The target was glutathione S-transferase: MTSILHLARLHDWTAALTNPLGYQISTRGATLNETGFIHGSTAAQLPVVAEFLYTGDPAELVVLVVDLTAVDAAGTEVKWEDGGAGELYPHIYGPITAAMVKAALPAGFDGAHFQMPDLTGLGVLNNPPQQLG

Our starting binder was this nanobody, numbered sequentially along its chain: EVQVVESGGGLVQPGGSLRLSCAASGFASSTTIIAFGWYRQAPGNQHERVAIISNEGATAYPDSVKGRFTISRDNAKNTGYLQMNSLKSEDTAVYYCATGLFDKRSGFSLYWGQGTQVTVSS

In silico complex, binder last:
């Protein structure tokens, strides 16, 4: 039902489809093992994240639509944590498996602007959920 | 506490120039500034990215400013700059600096300044 996004290089996602341990890249230049989590985004957050992390990167990109129900069913924790100035980002504390991904949507830049793929019907959160106090 | 502070905005005539500065501070020495970005917002419009520079020196600009704006950074001062030349009335906006920080333990973080007004008017 509810989904978050992860921006991946296509070759990293493709390699993960045959890896029994799943997808283990957190961001460009950082792995799950190094940070302890995979960095995710809402729909509103992803364009700026893409622009800061992937501008100038020649790799083909895909937006992974990660089903939070499937993540929970796998026993993987998602924490909404401060990713700067109190803005919460979803951090996935485990690998992303194919079973968690509703869609892997091609994406890229039009000049300087990240082009978000069509997310219609995929249940993607636009903003962080209201945090429990 | 991480702080991002813009300066250098003001009133300028069409065809003029301004140089904006973006100073980042308040983070541990293990933290890297992986990118500086300049965004602008005019009343009634969405934010527009007008320049970004990575720590490897890759830059990007939209067509609306390409050739007129130049982003640079001084890593020793943790400061990013936007040189804006040949300014037009359409460039009137609040300009925001954003900094992307990376630390091995906390990952990627994004911090925004409070904005600096640029007004291009005769």
């Amino acid at each position: 039902m509810t989904s978050i996004l992860h921006l991946a290089r296509l070759h990293d996602w493709t390699a993960a489809l045959t890896n029994p341990l799943g997808y283990q890249i957190s961001t460009r230049g950082a792995t799950l093992n190094e940070t302890g989590f995979i960095h995710g985004s809402t729909a509103a957050q992803l364009p700026v994240v893409a622009e800061f992390l992937y501008t100038g990167d020649p790799a083909e990109l895909v937006v992974l639509v990660v089903d939070l129900t499937a993540v929970d069913a796998a026993g993987t924790e998602v924490k909404w944590e401060d990713g700067g100035a109190g803005e919460l980002y979803p951090h996935i504390y485990g690998p992303i498996t194919a079973a968690m991904v509703k869609a892997a949507l091609p994406a890229g830049f039009d000049g300087a602007h990240f082009q978000m793929p069509d997310l219609t019907g995929l249940g993607v959160l636009n903003n962080p959920p209201q945090q429990l106090g | 506490e991480v702080q991002v502070v813009e300066s250098g905005g003001g009133l300028v005539q069409p065809g003029g120039s301004l140089r904006l500065s973006c100073a980042a501070s308040g983070f541990a020495s293990s933290t890297t500034i992986i990118a500086f970005g300049w965004y602008r917002q005019a009343p009634g419009n969405q934010h527009e990215r007008v320049a970004i520079i990575s720590n490897e020196g890759a830059t990007a600009y939209p067509d609306s400013v390409k050739g007129r704006f130049t982003i640079s950074r001084d890593n020793a001062k943790n400061t990013g700059y936007l040189q804006m030349n040949s300014l037009k009335s359409e460039d009137t906006a609040v300009y925001y600096c954003a900094t992307g920080l990376f630390d091995k333990r906390s990952g990627f973080s994004l911090y925004w300044g409070q904005g600096t007004q640029v007004t291009v008017s005769s």

Every structure and every effect on binding here was inferred from computer predictions, and none was measured.

## Step 1: T32I

Adding T32I to the binder's CDR1 made no real difference to predicted binding. Neither threonine nor isoleucine kept hold of the target, so the extra hydrophobic surface presumably had nothing to cover. The starting sequence remained our template, the best design so far.

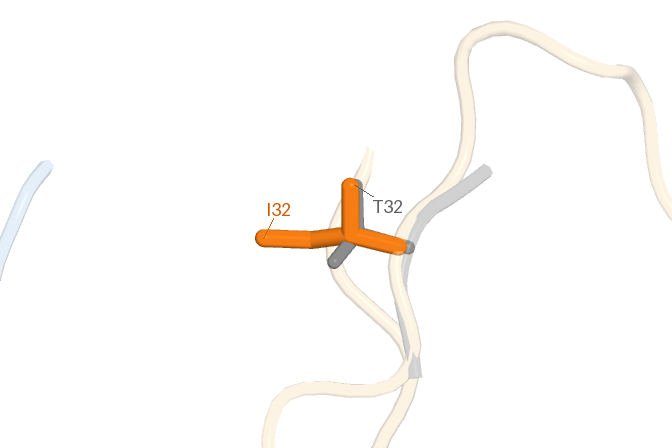
Binder edit T32I, with no target residue near enough to draw; close-ups show old side chains in gray, new ones in orange and target residues in blue. Throughout, dashed lines are the polar contacts of just the one model drawn; the text goes by what most predictions agree on, which may be fewer bonds.

## Step 2: Y111H

The binder was changed by Y111H in CDR3, with no net effect on computed binding. Tyrosine had rested against target G84 and A85, while histidine reached only G84. A smaller aromatic ring apparently sufficed, but the template kept its tyrosine.

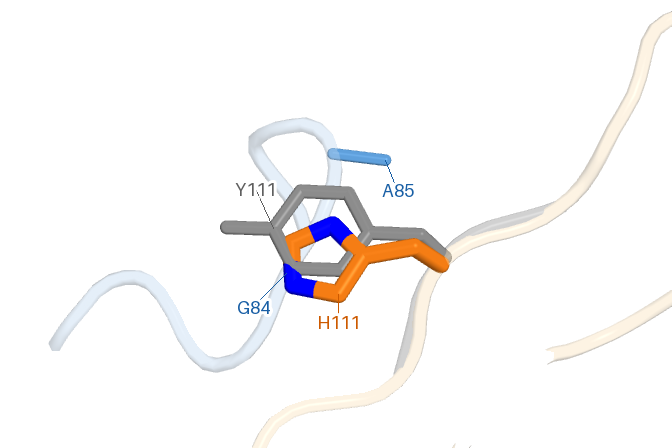
Binder edit Y111H beside target G84 and A85.

## Step 3: Y111L

With Y111L swapped in, the nanobody ended up a weaker predicted binder. Leucine touched target A85 but missed G84. Next door, binder L110 lost its backbone hydrogen bond to target G83, and binder S109 bonded there instead. A flat ring at 111 may have helped align this stretch of backbone. The edit was dropped.

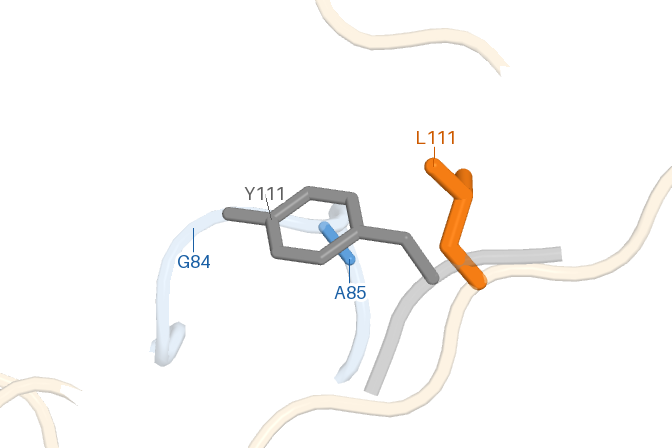
Binder edit Y111L beside target G84 and A85.

## Step 4: F36I and S54T

Consider F36I in CDR1 together with S54T in CDR2. Relative to the template, predicted affinity was raised. Binder position 36 only grazed target F52, before and after. At 54, serine had made no lasting contact, whereas threonine, with its extra methyl group, settled against target T55. Binder Y39 also reached target V48, and binder P62 reached target H113. We cannot divide the credit between the edits, and both entered the template.

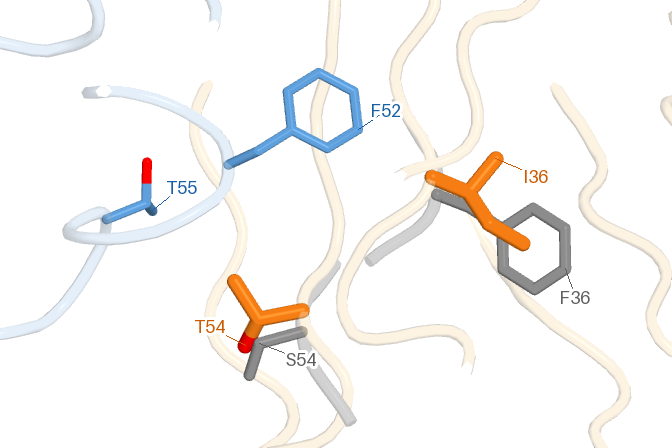
Binder edits F36I and S54T with target F52 and T55.

## Step 5: I52R

For I52R in CDR2, modelled binding was much lower. The isoleucine had lain against target E51, F52 and T55. Arginine kept the last two and hydrogen-bonded to the T55 backbone, but lost E51 despite their opposite charges. Binder Y39 also left target V48, and binder A60 left target A112. A long, charged side chain probably fitted poorly beside the target's aromatic ring, and isoleucine stayed.

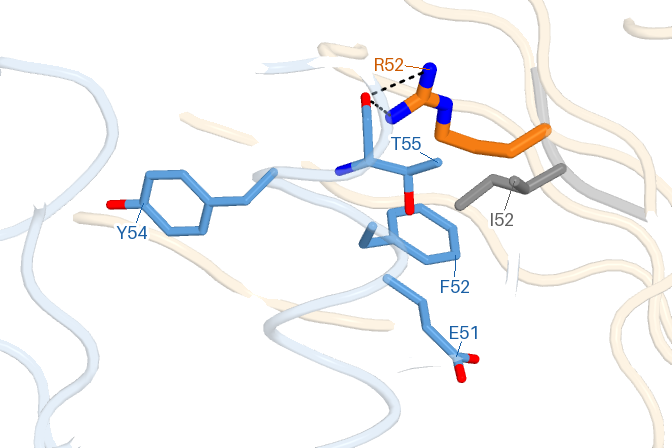
Binder edit I52R among target E51, F52, Y54 and T55.

## Step 6: A60L

Adding A60L to CDR2 was predicted to weaken binding. Leucine kept alanine's contact with target A112 and stretched to T55 as well, while binder Y39 and P62 parted from target V48 and H113, respectively. The added bulk may have disturbed how the surfaces met. The template was unchanged.

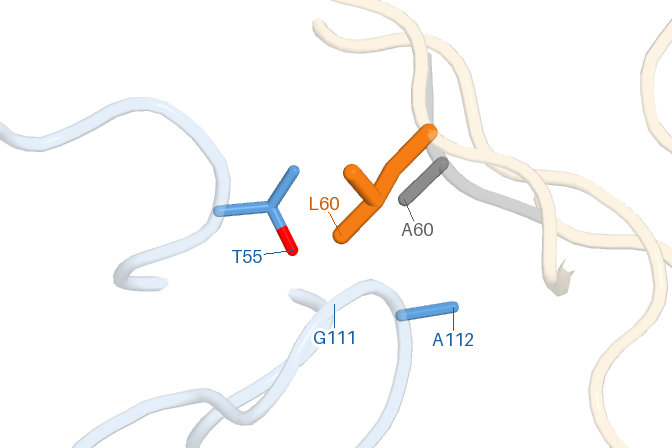
Binder edit A60L near target T55, G111 and A112.

## Step 7: I52F and L110N

The binder was changed by I52F in CDR2 and L110N in CDR3, and what followed was a large impairment of predicted binding. The new phenylalanine touched the same target residues as isoleucine had. Asparagine at 110 kept the backbone bond to target G83 and added a hydrogen bond to target Y89, but gave up leucine's hydrophobic contacts with target V48 and F52. Binder Y39 lost those same two partners, and binder A60 lost target A112.

Uncovering that greasy face of the target helix was a plausible cost, though crowding by the new ring could also have contributed. Neither edit was kept.

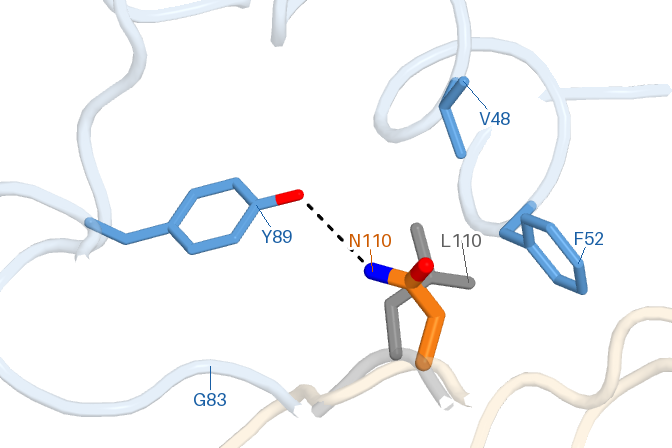
Binder edit L110N with target V48, F52, G83 and Y89.

## Step 8: I34T

Swapping I34T into CDR1 gave a stronger predicted binder. Isoleucine had leaned on target L53, while threonine found no steady partner. The contacts from binder Y39 to target V48 and from binder P62 to target H113 disappeared too. These changes did not explain the gain, but T34 joined the template.

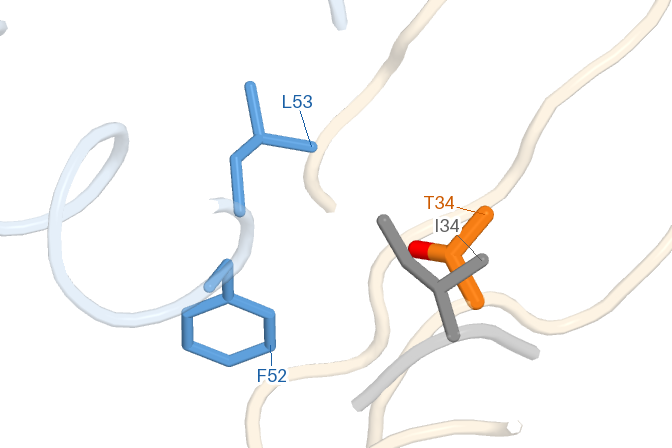
Binder edit I34T near target F52 and L53.

## Step 9: S106V and Y111S

Now consider S106V and Y111S, both in CDR3. Computed affinity fell far below the template's. Binder position 106 went from skimming target F37 and H91 to resting on target G83. Serine at 111 lost the ring's contact with target G84 and scarcely reached A85, and binder R49 lost its hydrogen bond to target T55.

As with Y111L, the bond to the target G83 backbone passed from binder L110 to S109. That echo suggested the missing ring mattered, although valine's share remained unknown. Both edits were discarded.

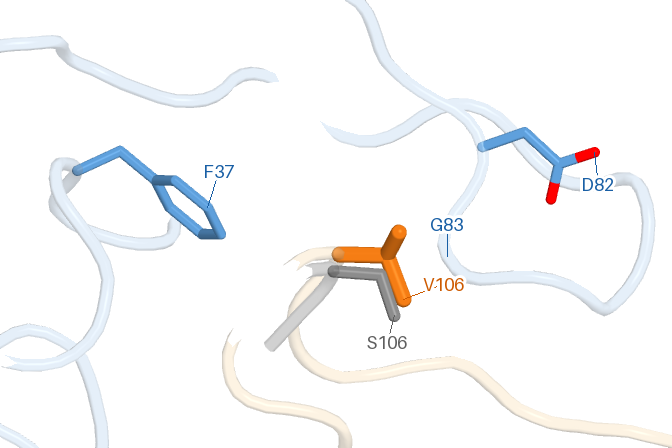
Binder edit S106V with target F37, D82 and G83.

## Step 10: G37V

For G37V in CDR1, predicted binding was sharply lower. Glycine had only brushed target F52. Valine made proper contact, but binder Y39 and I52 both lost theirs with that ring. Having no side chain, glycine seemingly left the room that target F52 needed to sit among its other partners, and it stayed in the template.

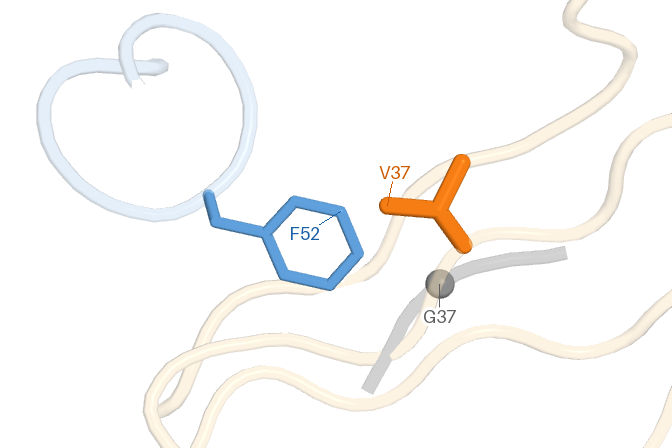
Binder edit G37V beside target F52.

## Step 11: F102L

Adding F102L to CDR3 tightened binding in the prediction. Phenylalanine had touched target A30 and T35, whereas leucine met target G29. Binder K104 gained a hydrogen bond to the G29 backbone, and binder T34 now touched target L53 and bonded to the backbone of target F52. In exchange, binder R49 and I52 lost their contacts with target T55. The smaller side chain may have let the loops settle more favorably. This became the template.

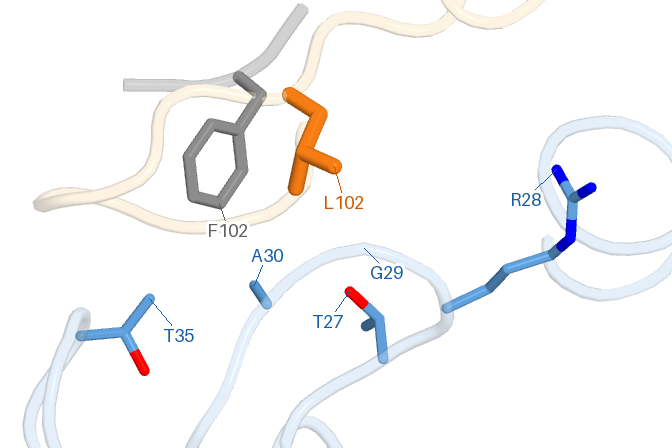
Binder edit F102L with target T27, R28, G29, A30 and T35.

## Step 12: T34I

The binder was changed back by T34I, with no net effect on modelled binding. Isoleucine kept the contact with target L53 but lacked the hydroxyl to bond with the backbone of target F52, while binder I52 regained target T55. Threonine's earlier advantage thus seemed to depend on its surroundings, which now included binder L102. The template retained T34.

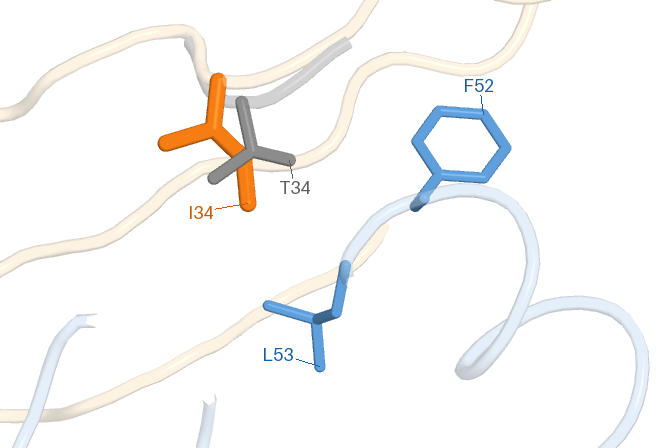
Binder edit T34I near target F52 and L53.

## Step 13: G37M and K104R

With G37M swapped into CDR1 and K104R into CDR3, the nanobody was predicted to bind more weakly. Arginine preserved lysine's salt bridge to target E34 and backbone bond to target T35, but lost the bond to target G29. Methionine, like valine before it, touched target F52 while binder Y39 and I52 lost that ring. Binder Y39 also lost its hydrogen bond to target E51. Crowding at 37 was again a reasonable suspect, though the edits were not separated. Neither was carried forward.

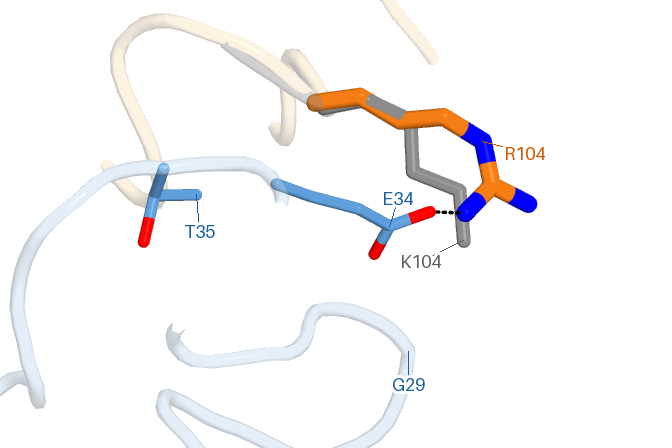
Binder edit K104R with target G29, E34 and T35.

## Step 14: Y61N

Take Y61N in CDR2. Expected affinity was neither raised nor lowered. Both residues made only glancing contact with target A112, so the ring had probably contributed little to the interface. The template stood.

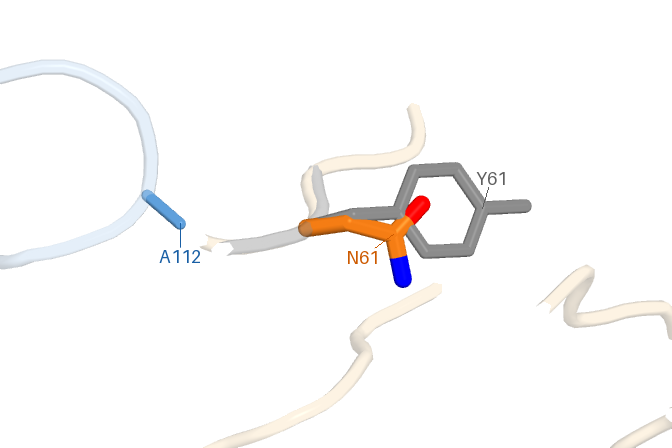
Binder edit Y61N near target A112.

## Step 15: D103Y and S109E

For D103Y with S109E, both in CDR3, computed binding was lower. Locally little changed: binder position 103 still grazed target T35, and 109 still lay against target G83. But binder K104 lost its hydrogen bonds to target G29 and T35, along with its close fit against target E34. One or both edits may have shifted the loop carrying that lysine, and the pair was set aside.

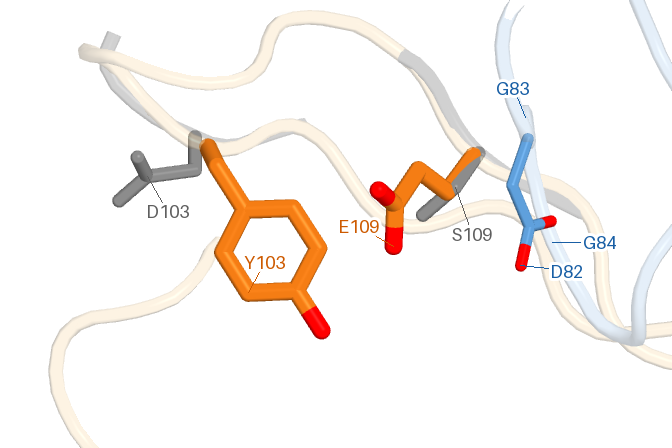
Binder edits S109E and D103Y with target D82, G83 and G84.

## Step 16: A58N

Adding A58N to CDR2 left predicted binding about the same. Alanine had hovered at the edge of target T55 and G56, and the longer asparagine reached G56 properly. That added contact brought no evident benefit, so alanine remained.

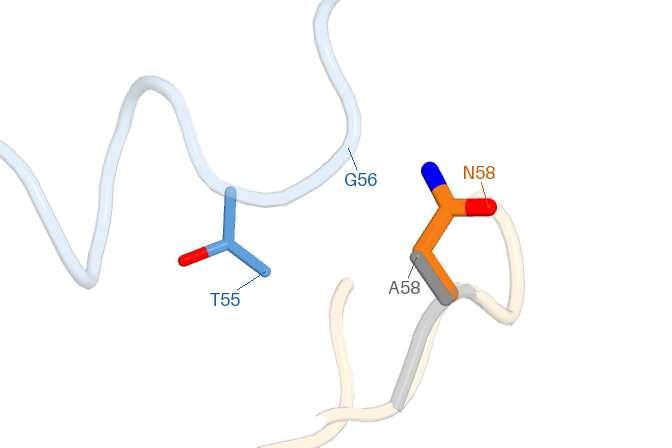
Binder edit A58N beside target T55 and G56.

## Step 17: R105G

The binder was changed by R105G in CDR3, and modelled binding held steady. Arginine and glycine alike only skirted target E34 and T35. The arginine had formed no salt bridge with that glutamate, so there was probably little to lose. The edit was not adopted.

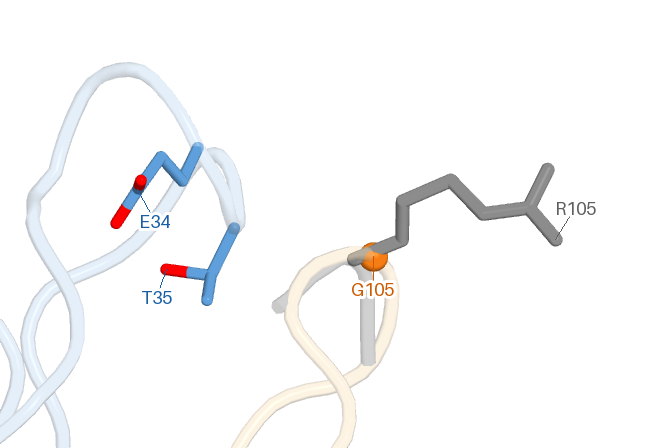
Binder edit R105G near target E34 and T35.

## What the predictions favored

The best design carried I34T, F36I, S54T and F102L. It had a confidently modelled interface and was predicted to bind far better than the start.

Its sequence was: EVQVVESGGGLVQPGGSLRLSCAASGFASSTTITAIGWYRQAPGNQHERVAIITNEGATAYPDSVKGRFTISRDNAKNTGYLQMNSLKSEDTAVYYCATGLLDKRSGFSLYWGQGTQVTVSS

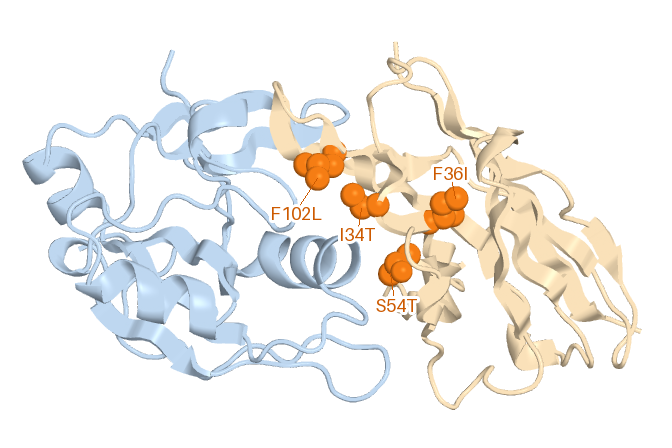
The whole final complex, with the target in pale blue, the binder in pale orange and side chains that differ from the start as orange spheres.

So what did this target want? The predictions favored a largely hydrophobic cradle around target F52, built from binder A35, Y39, I52, A98, F108 and L110, with glycine at 37 leaving room. Binder F108 also covered target H39, V49 and L53, while L110 covered target V48 and bonded to the G83 backbone. That bond survived with an aromatic ring at binder 111, whether tyrosine or histidine.

Around this core, binder R49, E56 and K104 formed salt bridges with target E51, R28 and E34, respectively. On the binder, leucine was preferred to phenylalanine at 102, and I36 with T54 was favored as a pair. Threonine at 34 helped in one setting and tied with isoleucine in another, while positions 32, 58, 61 and 105 tolerated the edits tried.

The predictions argued against bulk at binder positions 37 and 60, arginine at 52 and loss of the ring at 111. From paired edits alone, they also cautioned against a polar residue at 110, a ring at 52, and changes that loosened binder K104's hold on the target.